A surface made largely of hydrophobic side chains and glycine-rich loops poses a chemical problem: it offers few charges to pair with, and any backbone that a binder buries must give up its hydrogen bonds to water. Our site is such a surface, on the molybdopterin synthase sulfur carrier subunit from Halieaceae, and our binder is a nanobody.

Target sequence: MIKVLFFGQVRELLGCDEKRIPFDSASADLDGLQAVLCADGGDAWREVLQQENMIRAVNQEVASGNPPLTDGDEVAFFPPVTGG

Starting nanobody: QVQLVESGGGLVQPGGSLRLSCAASGFTFSYADMTWVRQAPGKGPEWIAVIFDSGTRIRTDSTKGRFTISRDNAKNTLYLQMTSLKPEDTALYYCAKLPEGKHGNYFDYRGPGTQVTVSS

Modelled complex:
């Protein structure tokens, strides 16, 4: 299982703070996992998660690119942290 | 009204350690997501780590695991533990409160900062 956490505006817009996704070939990398979440959640989830500036983190560190995942990984989605 | 006051900065030798504190008042600290940001001379602000109201923390890879964000909700205080300090860590360090709700994850309040200088 992969533990997926949502924070900030992402958590509020989705109405979801945590979700667990089976680890398999569809979720074997970060892009695949995000696609599974969007397929499960439909248009509302795609609108939130496919924003260009979305921060993605794996095991408490910001990820760049599309890293592979392993069973038991923790993934997080949240908006950019910027000065206003 | 929201107030954030940082402390714990100073002059430290390379390889040294510092613990920064951020005292918060004027809001319910335990509900807020908090971040540490640094700004080196002549550069834009760079966020280093965020800690959410749940206690979950996320850090950027720019500090290579040497800095740890934490919070003590009973004391309304945010911390940054810095280890193995390097000259490139020299910057003004400030804490910031992130807004709640749908308006993005920009910090809407920040403290004046505490200077960290890493030099021999």

All structures and binding outcomes here are computed rather than measured. Numbering runs sequentially along each chain and follows no antibody scheme. Each mutant is built from and compared with the current lead, initially the starting nanobody.

## Arginine 59 to isoleucine

Of the current lead and the arginine 59 to isoleucine mutant, the better predicted binder is the lead, by far. In the binder's CDR2, Arg59 pairs its backbone with target Gln60 and Val62 and forms a salt bridge with target Glu61. Isoleucine cannot supply that charge, but the mutant has no reliable modelled pose, so the cause is uncertain.

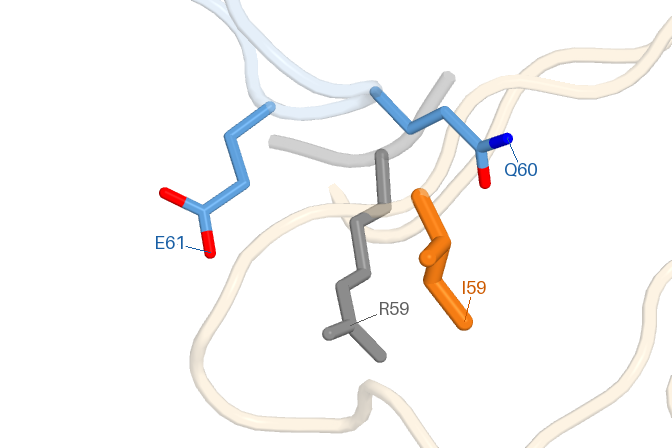
Arginine 59 to isoleucine, with the old side chain gray, the new one orange, and target Gln60 and Glu61 blue. Only one of the repeated predictions is pictured each time, with dashes for its possible hydrogen bonds; the text goes by what most predictions agree on, which may be fewer bonds.

## Phenylalanine 52 to isoleucine

The phenylalanine 52 to isoleucine mutant is dropped, as it is predicted to bind far worse. Binder Phe52, also in CDR2, rests against the rings of target Phe7 and Phe78. The mutant cannot be placed with confidence; a branched side chain may fit those rings poorly.

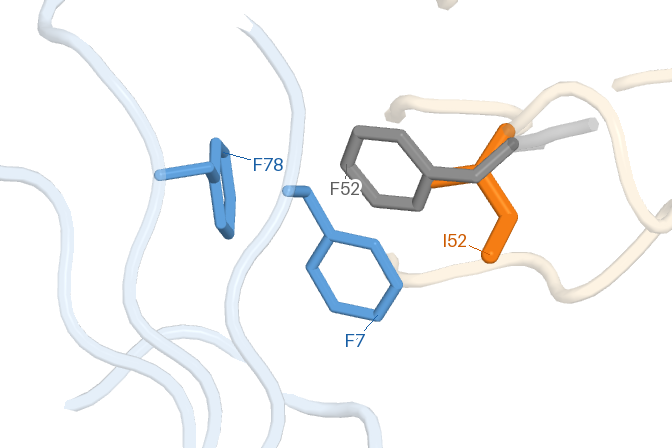
Phenylalanine 52 to isoleucine, beside target Phe7 and Phe78.

## Phenylalanine 52 to alanine

Changing phenylalanine 52 to alanine pushes predicted binding sharply downward. No dependable pose emerges, and a methyl group presumably leaves a gap beside the two target rings.

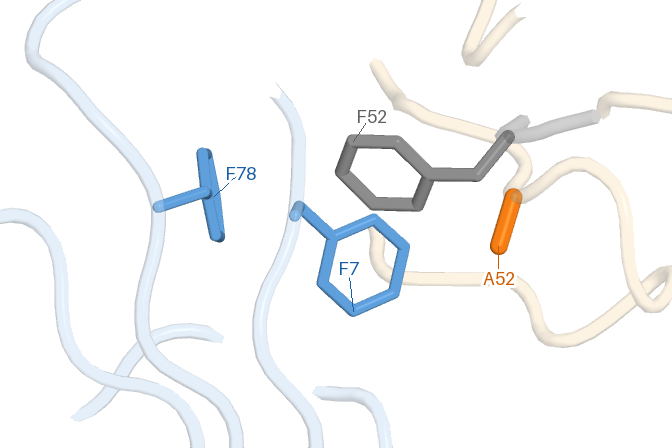
Phenylalanine 52 to alanine, beside target Phe7 and Phe78.

## Aspartate 53 to threonine

Aspartate 53 to threonine is expected to render the nanobody a weaker binder. The CDR2 aspartate only grazes target Arg11, and threonine holds no lasting contact. Even a loose attraction between opposite charges may be useful.

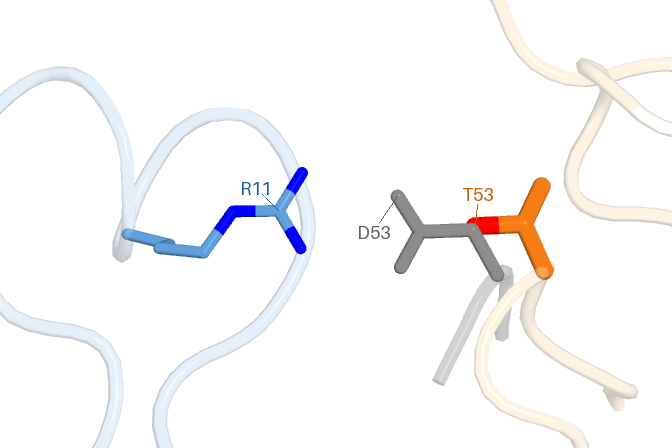
Aspartate 53 to threonine, near target Arg11.

## Phenylalanine 107 to alanine

Between the current lead and the phenylalanine 107 to alanine mutant, neither is predicted to bind appreciably better, so the lead stays. In CDR3, Phe107 lies against target Thr82 and Gly83 and shares a backbone hydrogen bond with the former. Alanine keeps no steady contact, which suggests that these interactions contribute little.

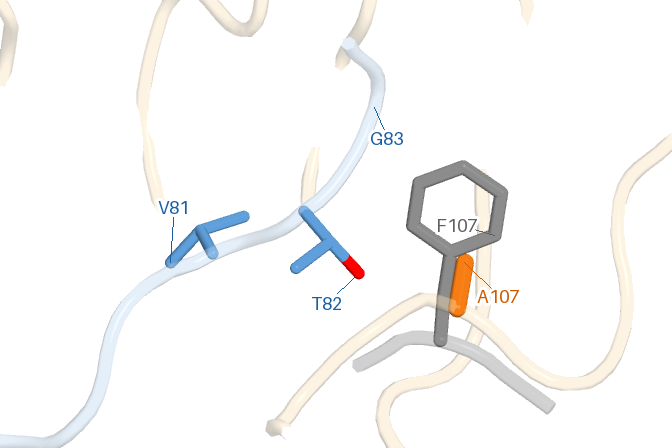
Phenylalanine 107 to alanine, with target Val81, Thr82 and Gly83.

## Asparagine 105 to aspartate

The asparagine 105 to aspartate mutant is a keeper: it is predicted to bind better and becomes the current lead. The CDR3 asparagine touches target Pro79, whereas aspartate has no persistent partner. The contacts do not explain the gain.

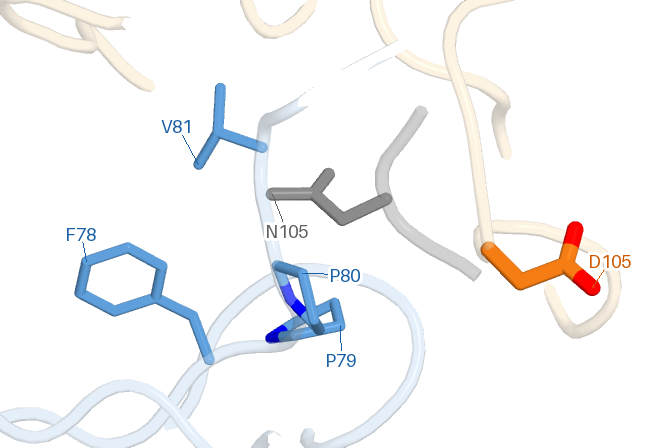
Asparagine 105 to aspartate, with target Phe78 through Val81.

## Phenylalanine 52 to methionine

Phenylalanine 52 to methionine drives modelled binding far down, leaving no trustworthy pose. Methionine is large and hydrophobic, but its flexible chain probably cannot replace a flat ring against target Phe7 and Phe78.

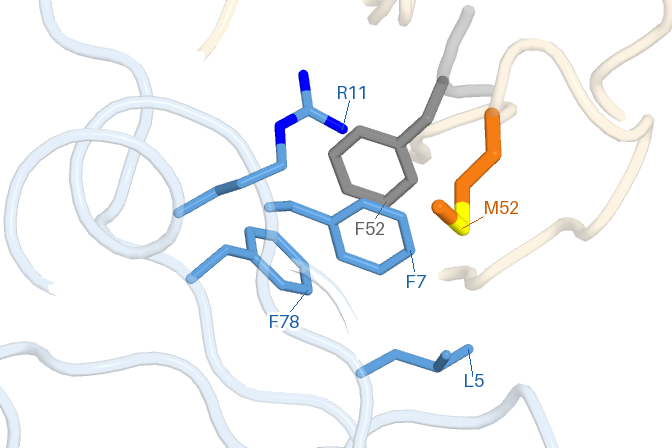
Phenylalanine 52 to methionine, with target Leu5, Phe7, Arg11 and Phe78.

## Threonine 56 to glutamine

Threonine 56 to glutamine is predicted to make the nanobody less potent at binding. Both CDR2 side chains contact target Phe7. Elsewhere the binder gains some packing, including Ile58 on that same ring, but its Arg59 loses the salt bridge to target Glu61. The longer side chain may shift the loop unfavorably.

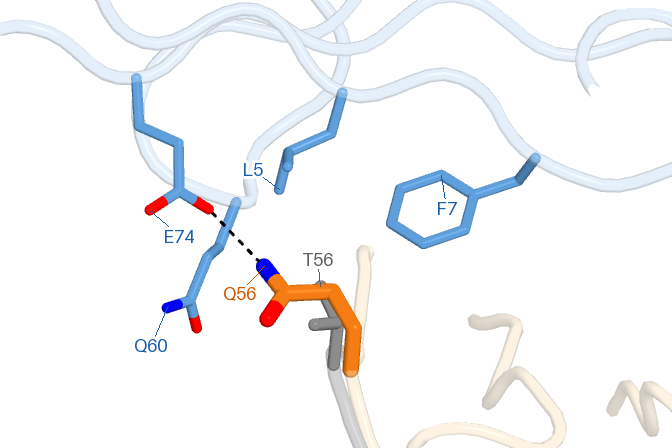
Threonine 56 to glutamine, with target Leu5, Phe7, Gln60 and Glu74.

## Arginine 57 to tyrosine, isoleucine 58 to leucine

Set against a mutant combining arginine 57 to tyrosine and isoleucine 58 to leucine, the current lead is much the better predicted binder. Tyrosine packs against target Gln60 and makes a backbone hydrogen bond to it, where arginine hardly reaches. Leucine keeps target Ala57 and Phe78 but trades target Gln60 and Glu61 for Ala76. Binder Trp47 and Leu98 also lose target Phe78 and Val81, respectively. Disturbed packing may outweigh the new bond, though neither substitution can be blamed alone.

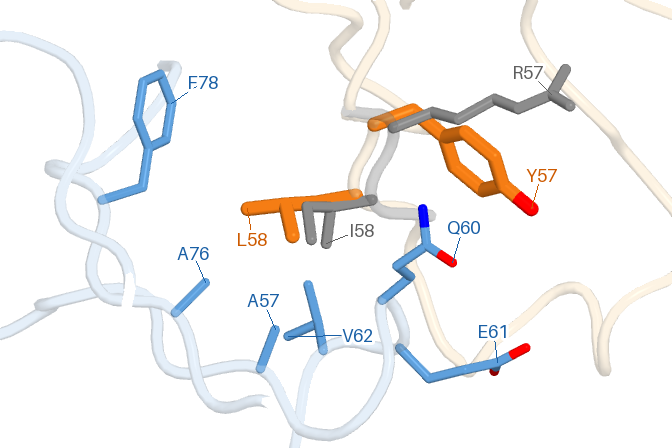
Arginine 57 to tyrosine and isoleucine 58 to leucine, with target Ala57, Gln60, Glu61, Ala76 and Phe78.

## Glycine 104 to tyrosine

The glycine 104 to tyrosine mutant is kept as the current lead, with better predicted binding. The CDR3 glycine merely brushes target Gln9. Tyrosine settles on target Pro79 and Val81 and pairs its backbone with target Thr82, plausibly covering nonpolar surface while satisfying a polar group.

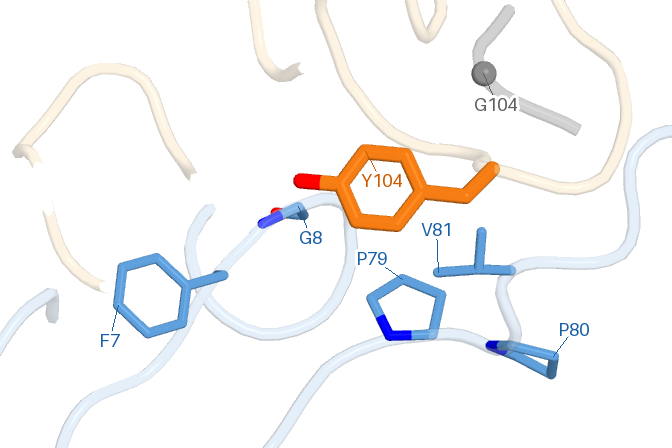
Glycine 104 to tyrosine, the old binder laid onto the new pose, with target Phe7, Gly8 and Pro79 through Val81.

## Phenylalanine 52 to leucine

Phenylalanine 52 to leucine sends predicted binding steeply downward. The pose is again uncertain, strengthening the inference that target Phe7 and Phe78 need a ring as well as hydrophobicity.

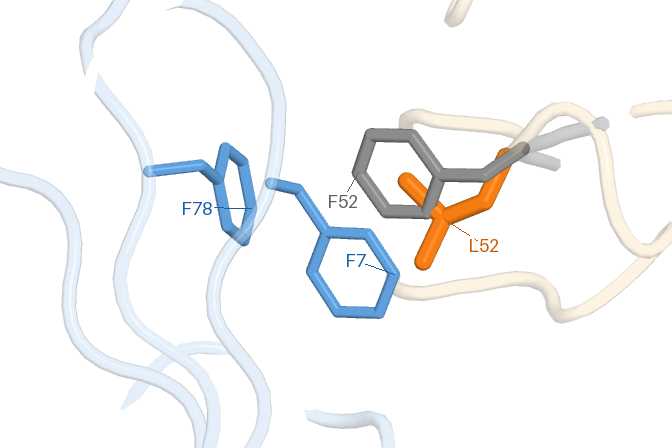
Phenylalanine 52 to leucine, beside target Phe7 and Phe78.

## Phenylalanine 52 to serine, arginine 57 to histidine

Together, phenylalanine 52 to serine and arginine 57 to histidine are expected to leave a far weaker binder, and no convincing complex is modelled. Losing the ring against target Phe7 and Phe78 could suffice, since arginine only skims target Gln60, but the effects are not separated.

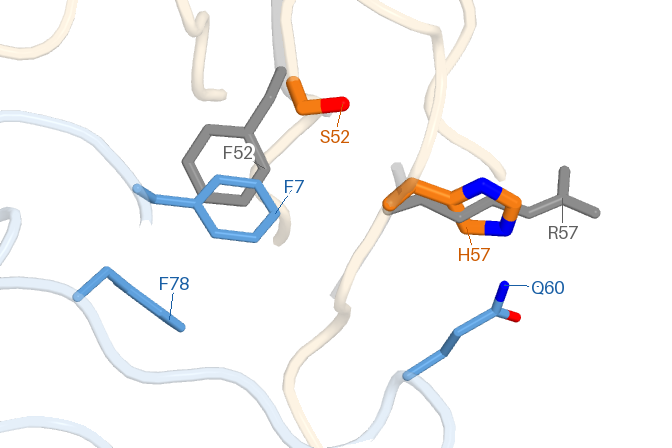
Phenylalanine 52 to serine and arginine 57 to histidine, with target Phe7, Gln60 and Phe78.

## Isoleucine 58 and arginine 59 to asparagine

With isoleucine 58 and arginine 59 both changed to asparagine, the prediction strongly favors the current lead. There, isoleucine spans target Ala57, Gln60, Glu61 and Phe78, while arginine supplies backbone pairing and a salt bridge. The mutant's placement is unresolved; small amides probably replace neither the hydrophobic bulk nor the charge.

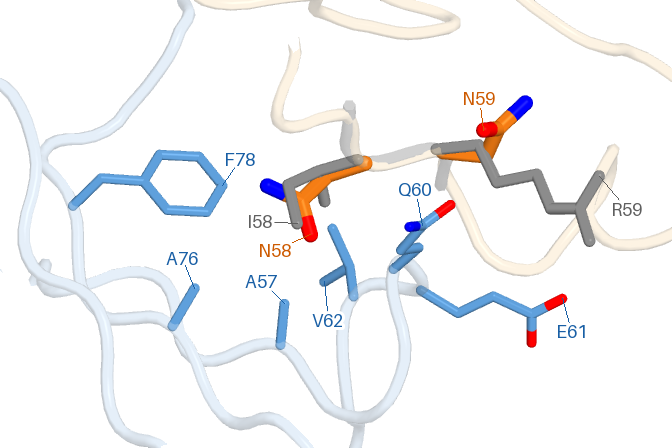
Isoleucine 58 and arginine 59 to asparagine, the mutant laid onto the earlier pose, with target Ala57, Gln60 through Val62, and Phe78.

## Threonine 56 to valine, phenylalanine 107 to alanine

The mutant with threonine 56 to valine and phenylalanine 107 to alanine is a keeper, predicted to bind better, and both substitutions enter the current lead. Position 56 still touches target Phe7, and position 107 target Gly83. Elsewhere, binder His103 now meets target Pro80, while binder Tyr104 adds packing on target Phe78 and a backbone bond with target Pro80.

Valine swaps a hydroxyl for a methyl, which may suit an aromatic neighbor. However, alanine's earlier neutral result comes from a different CDR3, so we cannot credit valine alone.

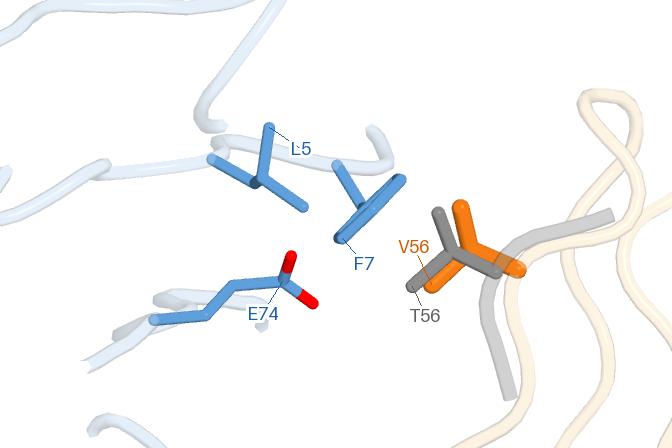
Threonine 56 to valine, with target Leu5, Phe7 and Glu74.

## Tyrosine 106 and alanine 107 to leucine

Changing both tyrosine 106 and alanine 107 to leucine pushes computed binding far downward. Binder Tyr106 lies along target Val81, Thr82 and Gly83, pairing backbones with Thr82. Leucine there loses that bond and the glycine contact. At 107, leucine gives up target Gly83 and scarcely reaches target Val81. Together they probably loosen the hold on the target's tail.

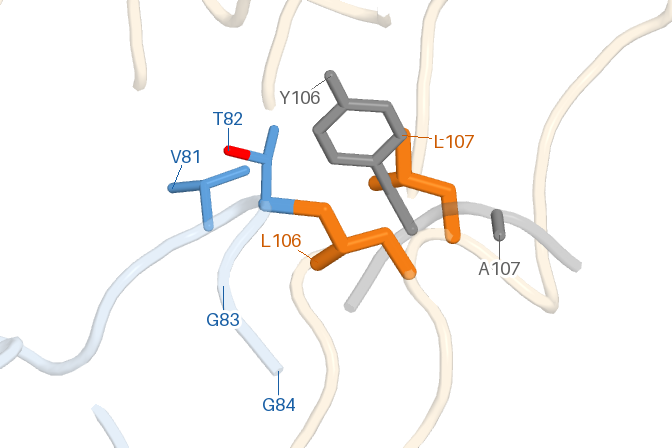
Tyrosine 106 and alanine 107 to leucine, with target Val81 through Gly84.

## Tyrosine 104 to threonine

Tyrosine 104 to threonine is predicted to render binding much weaker. In the current lead, this tyrosine covers target Gly8, Phe78, Pro79 and Val81 and hydrogen-bonds to the target backbone at Gly8, Pro80 and Thr82. Threonine sustains none of this, and binder His103 and Tyr106 lose contacts too. The large ring seems to support the surrounding loop.

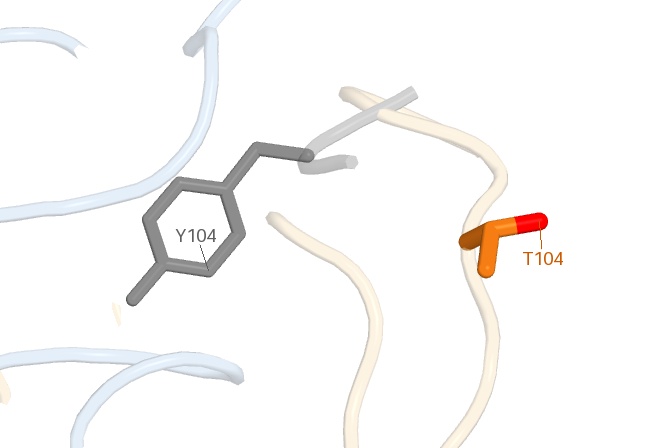
Tyrosine 104 to threonine, the old binder laid onto the new pose, with no target residue close enough to draw.

## Aspartate 105 to leucine

Of the current lead and the aspartate 105 to leucine mutant, the lead is by far the better modelled binder. Its Asp105 now hydrogen-bonds to the backbone of target Gly84. Leucine's side chain cannot, and only grazes target Pro80 and Thr82. Binder His103 and Tyr104 both lose target Pro80, and new packing elsewhere apparently does not compensate.

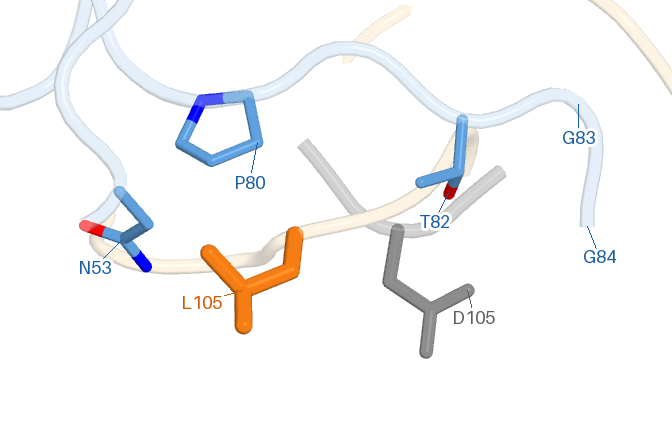
Aspartate 105 to leucine, with target Asn53, Pro80 and Thr82 through Gly84.

## Aspartate 105 to glutamate

The aspartate 105 to glutamate mutant is dropped, being predicted to bind worse. The bond to target Gly84 disappears, and neighboring contacts shift as they do with leucine. The smaller penalty suggests that negative charge helps, although length also matters.

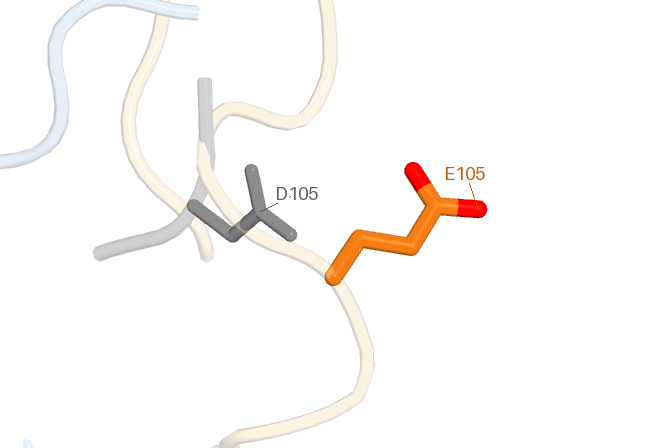
Aspartate 105 to glutamate, the old binder laid onto the new pose, with no target residue within drawing range.

## Aspartate 105 to glycine

Aspartate 105 to glycine pulls predicted binding down a long way. Glycine loses the bond to target Gly84 and makes only glancing contact with target Gln9 and Pro80. Despite some added packing, binder Tyr104 leaves target Gly8 and binder His103 leaves target Pro80. Lost charge and added flexibility may both contribute.

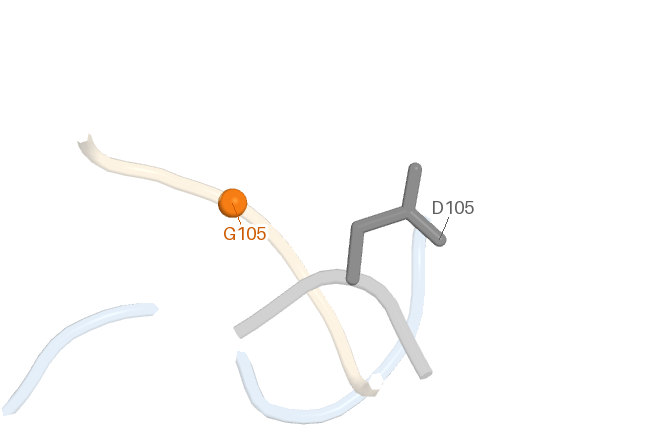
Aspartate 105 to glycine, the old binder laid onto the new pose, with no target residue near enough to show.

## What this target wants

The best design carries threonine 56 to valine, glycine 104 to tyrosine, asparagine 105 to aspartate and phenylalanine 107 to alanine. It is predicted to bind far better than the start, with a confidently modelled interface.

Final nanobody: QVQLVESGGGLVQPGGSLRLSCAASGFTFSYADMTWVRQAPGKGPEWIAVIFDSGVRIRTDSTKGRFTISRDNAKNTLYLQMTSLKPEDTALYYCAKLPEGKHYDYADYRGPGTQVTVSS

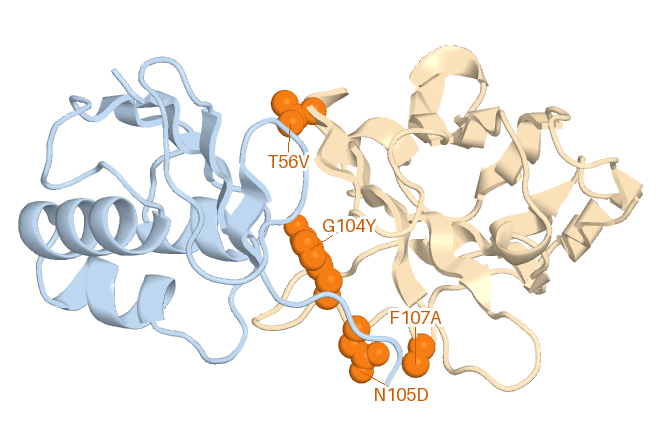
The whole final complex, target pale blue and binder pale orange, with side chains that differ from the start as orange spheres.

The predictions favor a hydrophobic cover over target Phe7 and Phe78, built from binder Trp47, Val50, Phe52, Val56 and Ile58. Position 52 appears to need its aromatic ring, and position 56 a short, branched side chain. At the edge, they favor binder Asp53, which forms a salt bridge with target Arg11 in the final model, and binder Arg59, which there retains its backbone pairing without the salt bridge.

Along the target's tail, the predictions favor tyrosine at binder position 104, aspartate at 105 and probably tyrosine at 106, combining broad packing with hydrogen bonds to the target backbone. Alanine suffices at 107. They argue against nonaromatic residues at 52, threonine at 53, glutamine at 56, isoleucine at 59, small residues at 104, and neutral or longer residues at 105. The warnings against changing 57, 58 and 106, or placing leucine at 107, are less certain because they rest on double mutants.